# Side-chain variants of a minibinder against an Lrp/AsnC family regulator

The target was an Lrp/AsnC family transcriptional regulator from Actinomycetota.

Target sequence: MADQLIDETDREILELLREDARRTLGDIGARVTLSTAAVKRRIDRMQENGVIVGYTVQIDHAKLGWGIEAFTELRFTGTTKVGEIVRTTTRMPEAQAVFTIAGDPDALVWLRVRDMGHLQRTIDEIRRHHQVTGTKTLMVLDSWTRGQQWPQPS

Starting binder sequence: SLTPAEKERLRKVLAIRGAQFDDLSARLARMIAEYGPDDVRTQDWIDIKVSFKKTYDRLEAIYNQ

Here is the predicted structure of the unmutated complex.
Amino acid sequence: MADQLIDETDREILELLREDARRTLGDIGARVTLSTAAVKRRIDRMQENGVIVGYTVQIDHAKLGWGIEAFTELRFTGTTKVGEIVRTTTRMPEAQAVFTIAGDPDALVWLRVRDMGHLQRTIDEIRRHHQVTGTKTLMVLDSWTRGQQWPQPS
Amino acid sequence: SLTPAEKERLRKVLAIRGAQFDDLSARLARMIAEYGPDDVRTQDWIDIKVSFKKTYDRLEAIYNQ
Repeated sequence: MADQLIDETDREILELLREDARRTLGDIGARVTLSTAAVKRRIDRMQENGVIVGYTVQIDHAKLGWGIEAFTELRFTGTTKVGEIVRTTTRMPEAQAVFTIAGDPDALVWLRVRDMGHLQRTIDEIRRHHQVTGTKTLMVLDSWTRGQQWPQPS
Repeated sequence: SLTPAEKERLRKVLAIRGAQFDDLSARLARMIAEYGPDDVRTQDWIDIKVSFKKTYDRLEAIYNQ
């Protein structure tokens, strides 16, 4: 179904933007053999139909003092309003994502914090929700994600 | 085995995580004093420490091969 929204040229444009969203329309056009106007029309269409959701920056949060990441597993009662937990969690700047999990745990929260004291306070805040019956937190020691350039050793 | 670049990257990771482990351990000691060893908050922190060390030691072993 998703393939019906875009063609092969659109896929190439998306890959170029995924590599560097600051590419000019002219640079993209040269690489996919289209005019600047044709590239713009395709990008505008992909924004309009929601294939392109938006543009953002990649930030090294450790350099800003937010160098600790963790995943917290949440368990809560079977009658819990998941939407309330998601809404409350998204108000916390420490929460980067919340996933509703099929099975155990009931949810998984990706956290970013400044230090261990901050981690403890964040976990305690999450646990204070009366419907949370348990937490388990696993710290991230190393990671790789698609779409980031990995730092090159010098 | 690791390339020189991979080894240097892992060395930096281990240095950062080693410092974090020391901080986590010091905080656990304070939590034991404040809440006791059986408090749920203390037990959660013990679990964090145990899992952290297990994985850290594995990374260190890779670095030293």

None of these binders was made or assayed, so every structure and binding effect here is a prediction.

## Round 1: Q20→V/D44→L

Binder Q20, on helix 1, rested against target M116, while binder D44, on helix 2, formed a salt bridge with target R127 and a hydrogen bond with T135. Adding Q20→V/D44→L was predicted to make binding far weaker. No reliable bound structure emerged. Leucine cannot make either of the aspartate's polar bonds, a plausible cost, though the valine may have contributed.

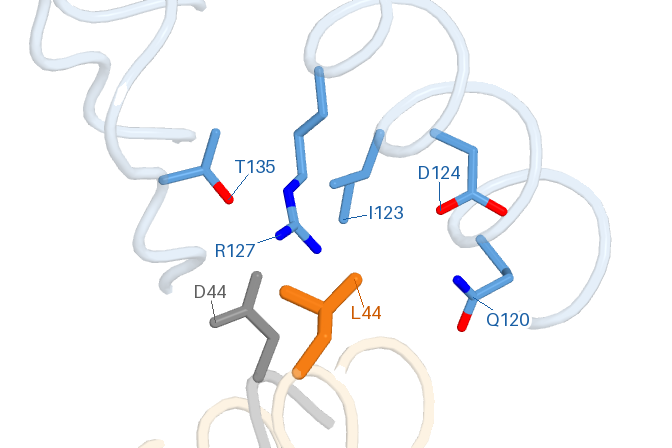
Binder D44→L, with the old side chain in gray, the new one in orange, and target Q120, I123, D124, R127 and T135 in blue. Throughout, dashed lines are the polar contacts of just the one model drawn; the description keeps to bonds found in a majority of the models.

## Round 2: R9→V/R17→W

Binder R9 paired with target D142, and binder R17 lay against target L141, hydrogen-bonding to its backbone. With R9→V/R17→W, the modelled binder held the target far less firmly. It could not be placed with confidence. Exchanging two long hydrogen-bond donors for hydrophobic residues may have unmoored this end of helix 1.

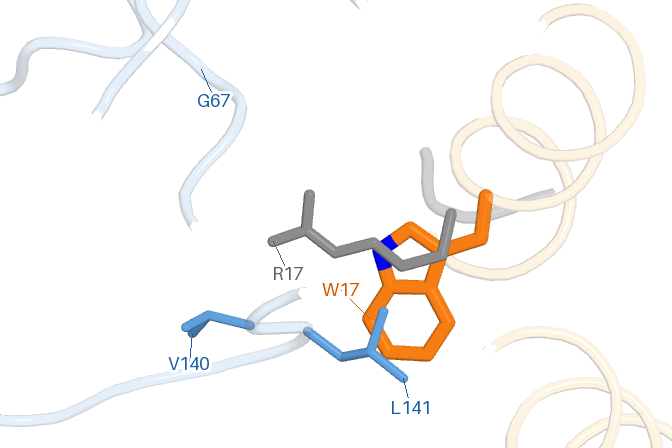
Binder R17→W beside target G67, V140 and L141.

## Round 3: M31→L/D44→Y

Binder M31 leaned on target Q120, and binder D44 linked target R127 and T135. Predicted affinity after M31→L/D44→Y stood about level with that of the running best, so the starting design stayed. The leucine only grazed Q120. The tyrosine gave up the salt bridge but covered target I123, T135, K136 and T137, hydrogen-bonding to both threonines, which may have repaid the loss.

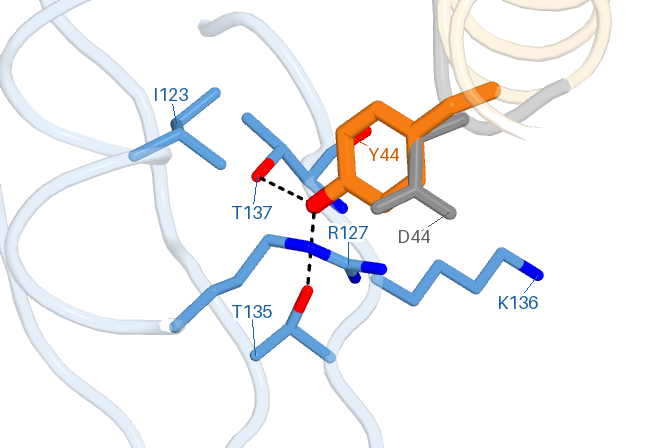
Binder D44→Y among target I123, R127, T135, K136 and T137.

## Round 4: R27→N/I48→V

Binder R27 stretched over target M116, G117 and Q120, hydrogen-bonding to the last, and binder I48 sat on target T137 and M139. R27→N/I48→V was best read as roughly neutral for predicted binding, and was not kept. The asparagine retained M116 and the Q120 bond, and the valine retained T137. Binder D44 also lost its polar bonds, so the contacts did not readily explain the even result.

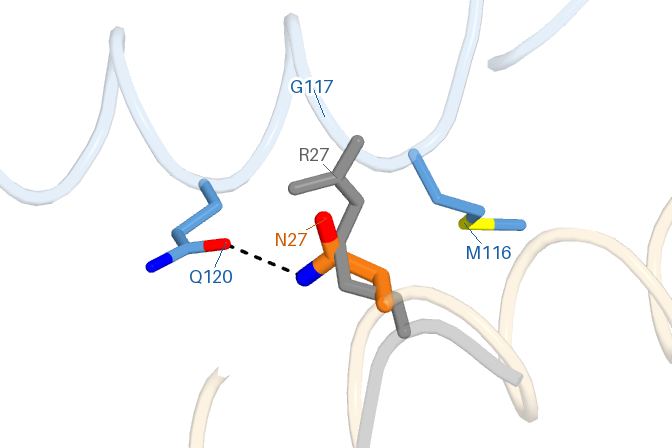
Binder R27→N near target M116, G117 and Q120.

## Round 5: R9→L/I48→S

Binder R9 supplied the salt bridge to target D142, and binder I48 covered target T137 and M139. Had the binder taken on R9→L/I48→S, the expected result would have been a large loss of binding. There was no trustworthy complex to inspect. A small, polar serine probably covered that target strand poorly, but its effect could not be separated from the leucine's.

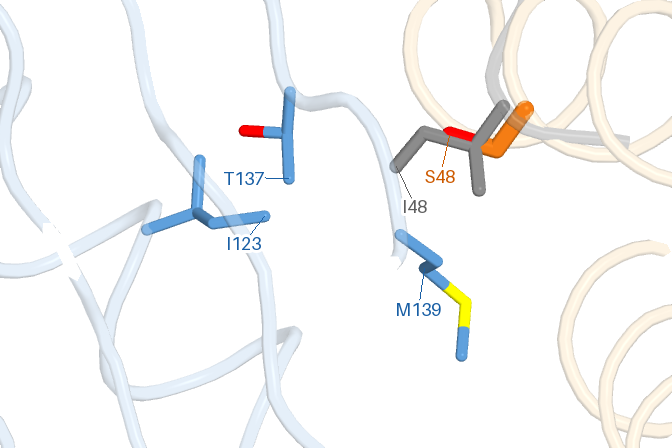
Binder I48→S, laid onto the earlier design's pose, with target I123, T137 and M139.

## Round 6: V13→M/R27→E

Binder V13 just brushed target L141 and D142, while binder R27 spanned target M116, G117 and Q120. The computed effect of V13→M/R27→E on binding was essentially null, leaving the running best unchanged. The methionine hardly reached L141, and the glutamate kept the arginine's packing without its Q120 hydrogen bond. That suggested little need for a positive charge at binder position 27.

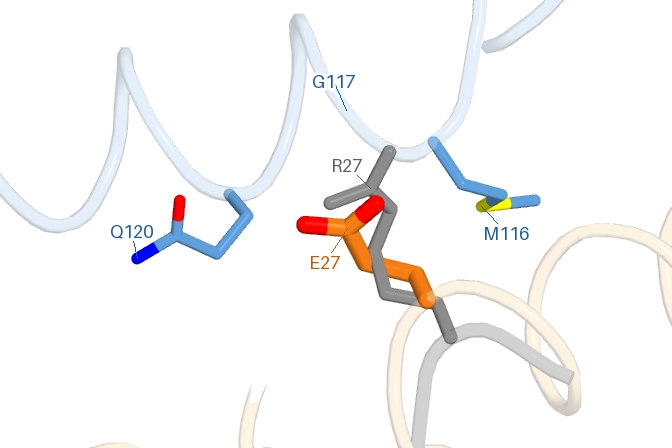
Binder R27→E alongside target M116, G117 and Q120.

## Round 7: D23→E/D44→E

Binder D23 touched target M116, and binder D44 engaged target R127 and T135. Adding D23→E/D44→E was predicted to tighten binding, and this variant became the running best. Binder E23 still met M116. Binder E44 kept both polar bonds, settled against T135 and added a hydrogen bond to target T137. Its extra methylene probably let the carboxylate reach along the target strand while still pairing with R127 on the helix, although neither mutation was tried alone.

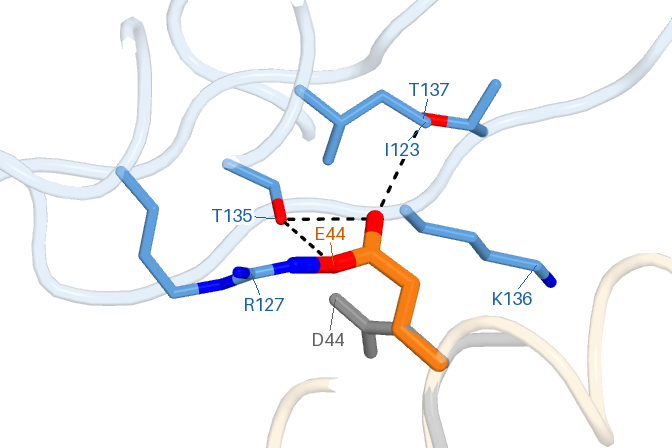
Binder D44→E with target I123, R127, T135, K136 and T137.

## Round 8: R9→H/S51→N

Binder R9 was still paired with target D142, and binder S51 scarcely reached target L138. With R9→H/S51→N, the modelled binder held the target more firmly, and both mutations were carried forward.

The histidine nestled among target D142, W150, P151 and Q152, hydrogen-bonding to D142, W150 and the Q152 backbone, while the asparagine packed against L138. Binder E6 picked up W150 and P151, and binder Y35 bonded to target Q120, though binder R27 lost some packing. A compact ring that can both donate and accept hydrogen bonds may have helped engage the target's C-terminal loop, with the new L138 contact possibly sharing the credit.

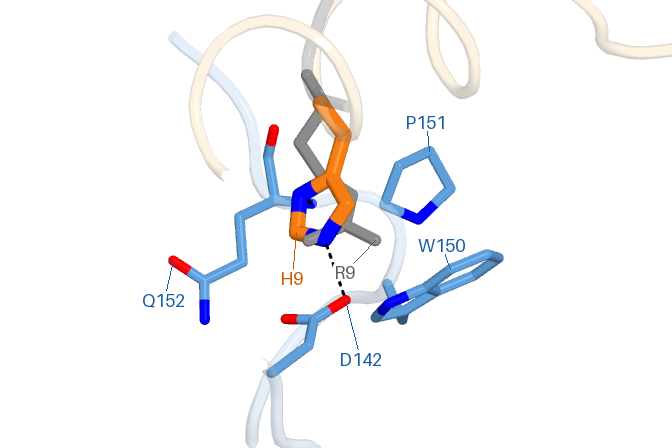
Binder R9→H amid target D142, W150, P151 and Q152.

## Round 9: Q20→D/W45→F

Binder Q20 now touched target M116 and bonded to the G67 backbone, while binder W45 lay against target M116, L119 and Q120. Predicted affinity after Q20→D/W45→F stood above that of the running best, which this variant replaced. The aspartate kept M116, and the phenylalanine kept L119 and Q120. Binder R17 moved its backbone hydrogen bonding from target L141 to G67 and V140, and binder E23 met target D115. Both mutated residues lost partners, so the gain may have come from the helices seating better overall.

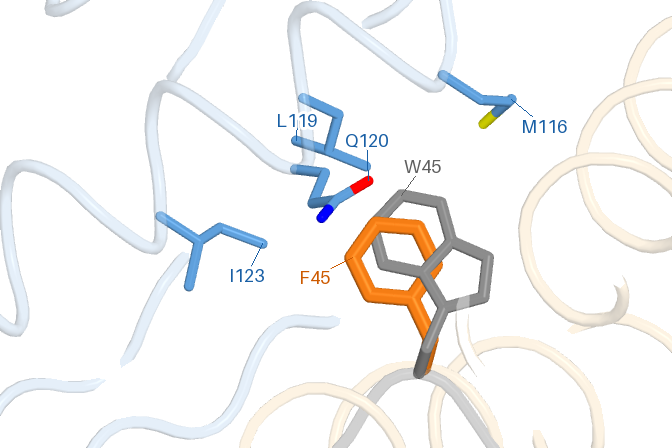
Binder W45→F facing target M116, L119, Q120 and I123.

## Round 10: R41→V/E44→A

Binder R41 rested on target D124, and binder E44 tied together target R127, T135 and T137. R41→V/E44→A amounted to a downgrade in predicted binding and was set aside. The valine still touched D124, but the alanine made no lasting contact with the target. Removal of the glutamate's polar network therefore seemed the likelier cause.

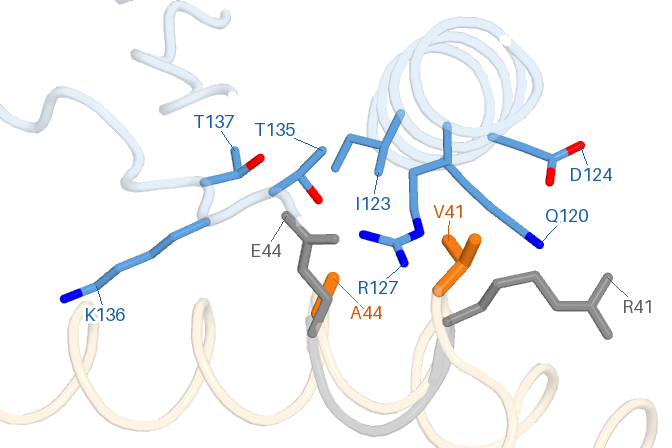
Binder R41→V/E44→A near target D124, R127, T135 and T137.

## Round 11: H9→D/F45→L

Binder H9 joined target D142 to the W150–Q152 stretch, and binder F45 met target L119 and Q120. Had the binder adopted H9→D/F45→L, the predicted result would have been a severe loss of binding. The aspartate found no stable partner, binder E6 let go of W150 and P151, and the leucine reached only Q120. Repulsion from D142 and thinner hydrophobic packing could both have contributed.

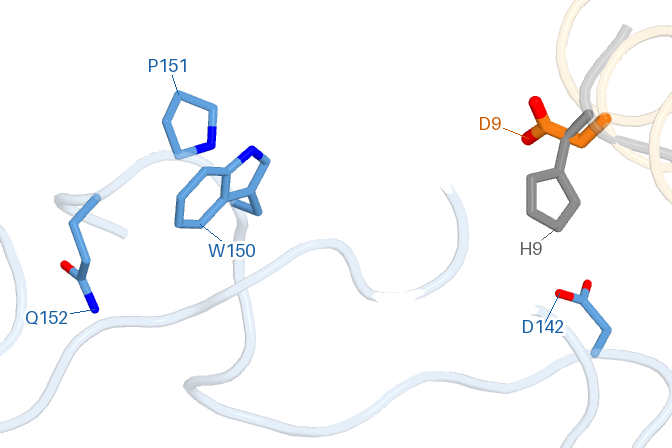
Binder H9→D beside target D142, W150, P151 and Q152.

## Round 12: E44→H/F52→S

Binder E44 bonded to target R127, T135 and T137, while binder F52 covered target M139 and L141. The computed effect of E44→H/F52→S on binding was strongly unfavorable. No convincing bound arrangement was found. Helix 2 had lost an acid and a large hydrophobic ring together, and either could have mattered.

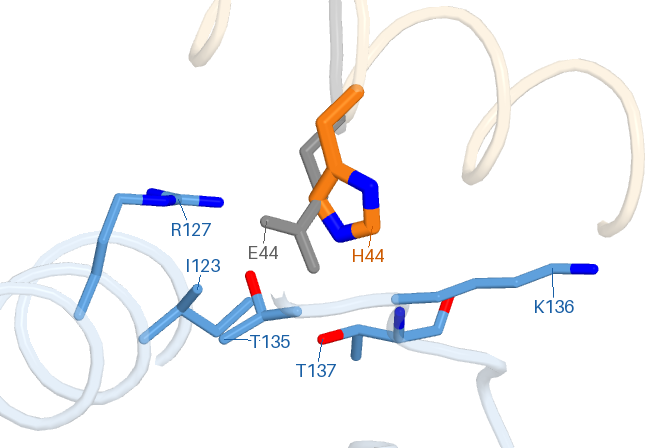
Binder E44→H, superposed on the earlier design's pose, with target I123, R127, T135, K136 and T137.

## Round 13: M31→T/F45→Y

Binder M31 and F45 both pressed on target Q120, with the phenylalanine also reaching target L119. Adding M31→T/F45→Y was predicted to weaken binding greatly. The threonine hydrogen-bonded to Q120, and the tyrosine bonded to the backbone of target M116 and Q120 but left L119. Binder Y35 lost its Q120 bond. Hydroxyl groups must shed water to enter an interface, and here the new bonds probably failed to cover that cost.

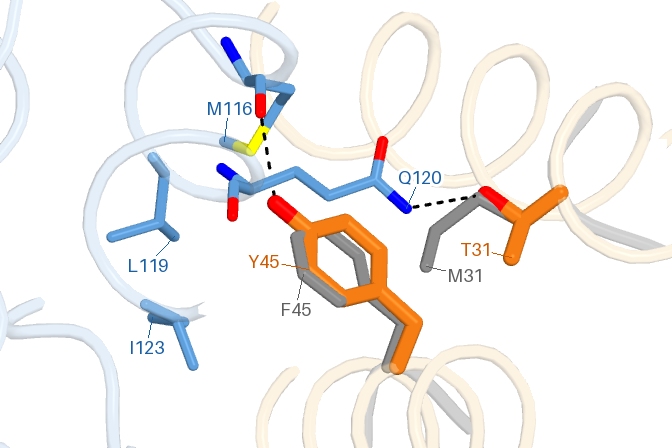
Binder M31→T/F45→Y with target M116, L119, Q120 and I123.

## Round 14: V13→M/M31→H

Binder V13 by now lay against target D142, and binder M31 against target Q120. With V13→M/M31→H, the modelled binder held the target much less firmly. The new methionine touched target L141 and D142. The histidine hydrogen-bonded to Q120, while binder R27 and Y35 both stopped doing so. Since V13→M had been tolerated in round 6, albeit in another background, a polar residue at position 31 was the stronger suspect.

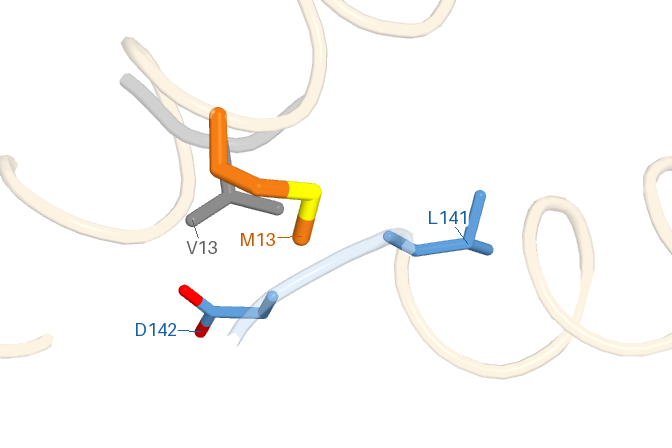
Binder V13→M next to target L141 and D142.

## Round 15: L24→F/I48→H

Binder L24 abutted target M116, and binder I48 sat over target T137 and M139. Expected affinity after L24→F/I48→H stood far below that of the running best. The placement was too uncertain to yield contacts. The phenylalanine may have crowded M116, or the polar histidine may have suited the isoleucine's site poorly.

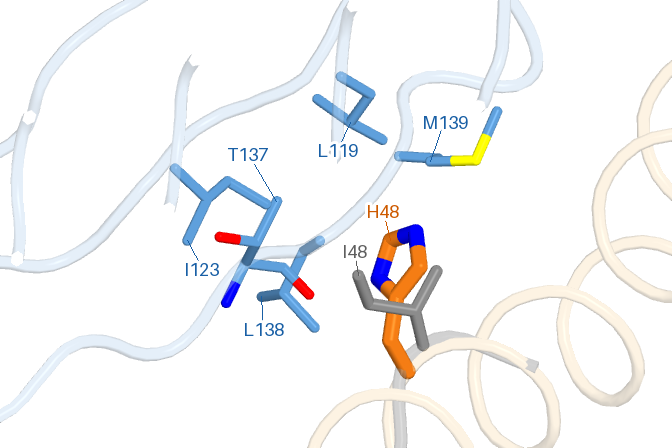
Binder I48→H, overlaid on the earlier design's pose, with target L119, I123, T137, L138 and M139.

## Round 16: R27→L/V40→P

In the running best, binder R27 touched target M116 and G117 and bonded to Q120, while binder V40 only skimmed target R127. R27→L/V40→P counted as about neutral for predicted binding and was not retained. The leucine lay against M116 and Q120, and the proline stayed marginal. Position 27 again looked permissive, and the proline was perhaps tolerated because it fell near the start of helix 2.

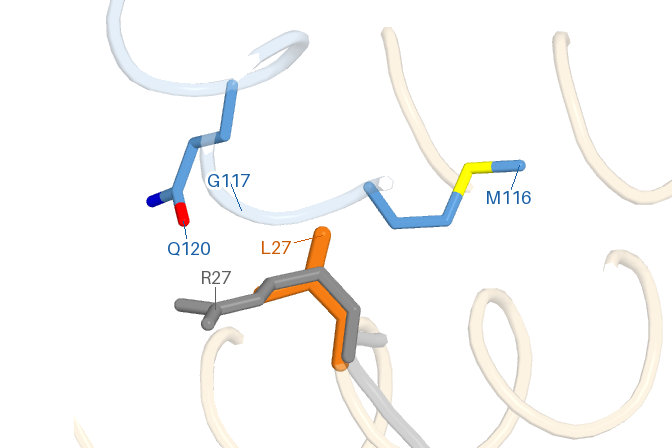
Binder R27→L by target M116, G117 and Q120.

## Round 17: H9→Y/R27→L

Binder H9 contacted target D142 and W150 through Q152, and binder R27 met target M116, G117 and Q120. Had the binder taken on H9→Y/R27→L, the computed result would have been a loss of binding. The tyrosine kept only D142, binder E6 lost W150 and P151, and the leucine packed as before. With R27→L tolerated in round 16, the likely cause was a ring too large to fit the loop as histidine had.

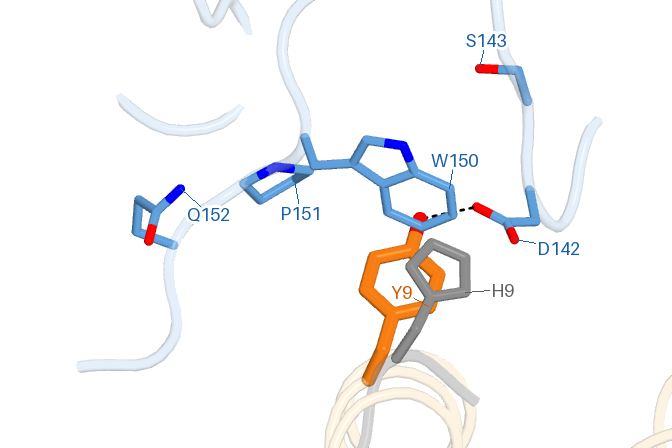
Binder H9→Y near target D142, S143, W150, P151 and Q152.

## The overall best and what this target wants

The overall best was the round 9 variant, carrying R9→H/Q20→D/D23→E/D44→E/W45→F/S51→N. Its predicted binding was far better than that of the starting design, and its interface was modelled with confidence.

Final binder sequence: SLTPAEKEHLRKVLAIRGADFDELSARLARMIAEYGPDDVRTQEFIDIKVNFKKTYDRLEAIYNQ

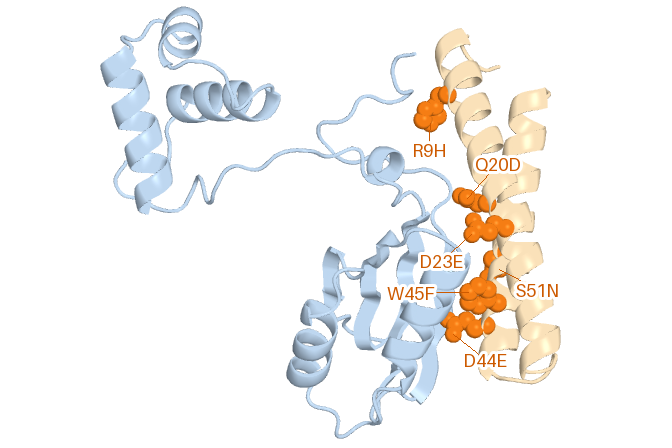
The whole final complex, with the target in pale blue, the binder in pale orange, and side chains that differ from the start as orange spheres.

Because mutations came in pairs, the preferences at single positions remained inferences. The predictions favored two polar anchors on the binder: histidine at 9, between target D142 and the W150–Q152 loop, and glutamate at 44, spanning target R127, T135 and T137. Binder R17 added hydrogen bonds to the target backbone.

Around these, they favored hydrophobic side chains: binder L24 on target M116, binder M31 and F45 at target Q120, with the ring reaching L119, and binder I48 and F52 along target T137, M139 and L141. Binder D20, E23 and N51 each accompanied a predicted gain, while position 27 accepted polar, acidic and aliphatic replacements.

The predictions disfavored variants with aspartate, tyrosine or an aliphatic residue at binder position 9, polar residues at 31, 48 or 52, or leucine or tyrosine at 45. Variants lacking the acid at 44 also fared poorly, except where tyrosine supplied its own bonds to the target strand. New hydrogen bonds near target Q120 appeared to be a poor trade for the hydrophobic packing they replaced.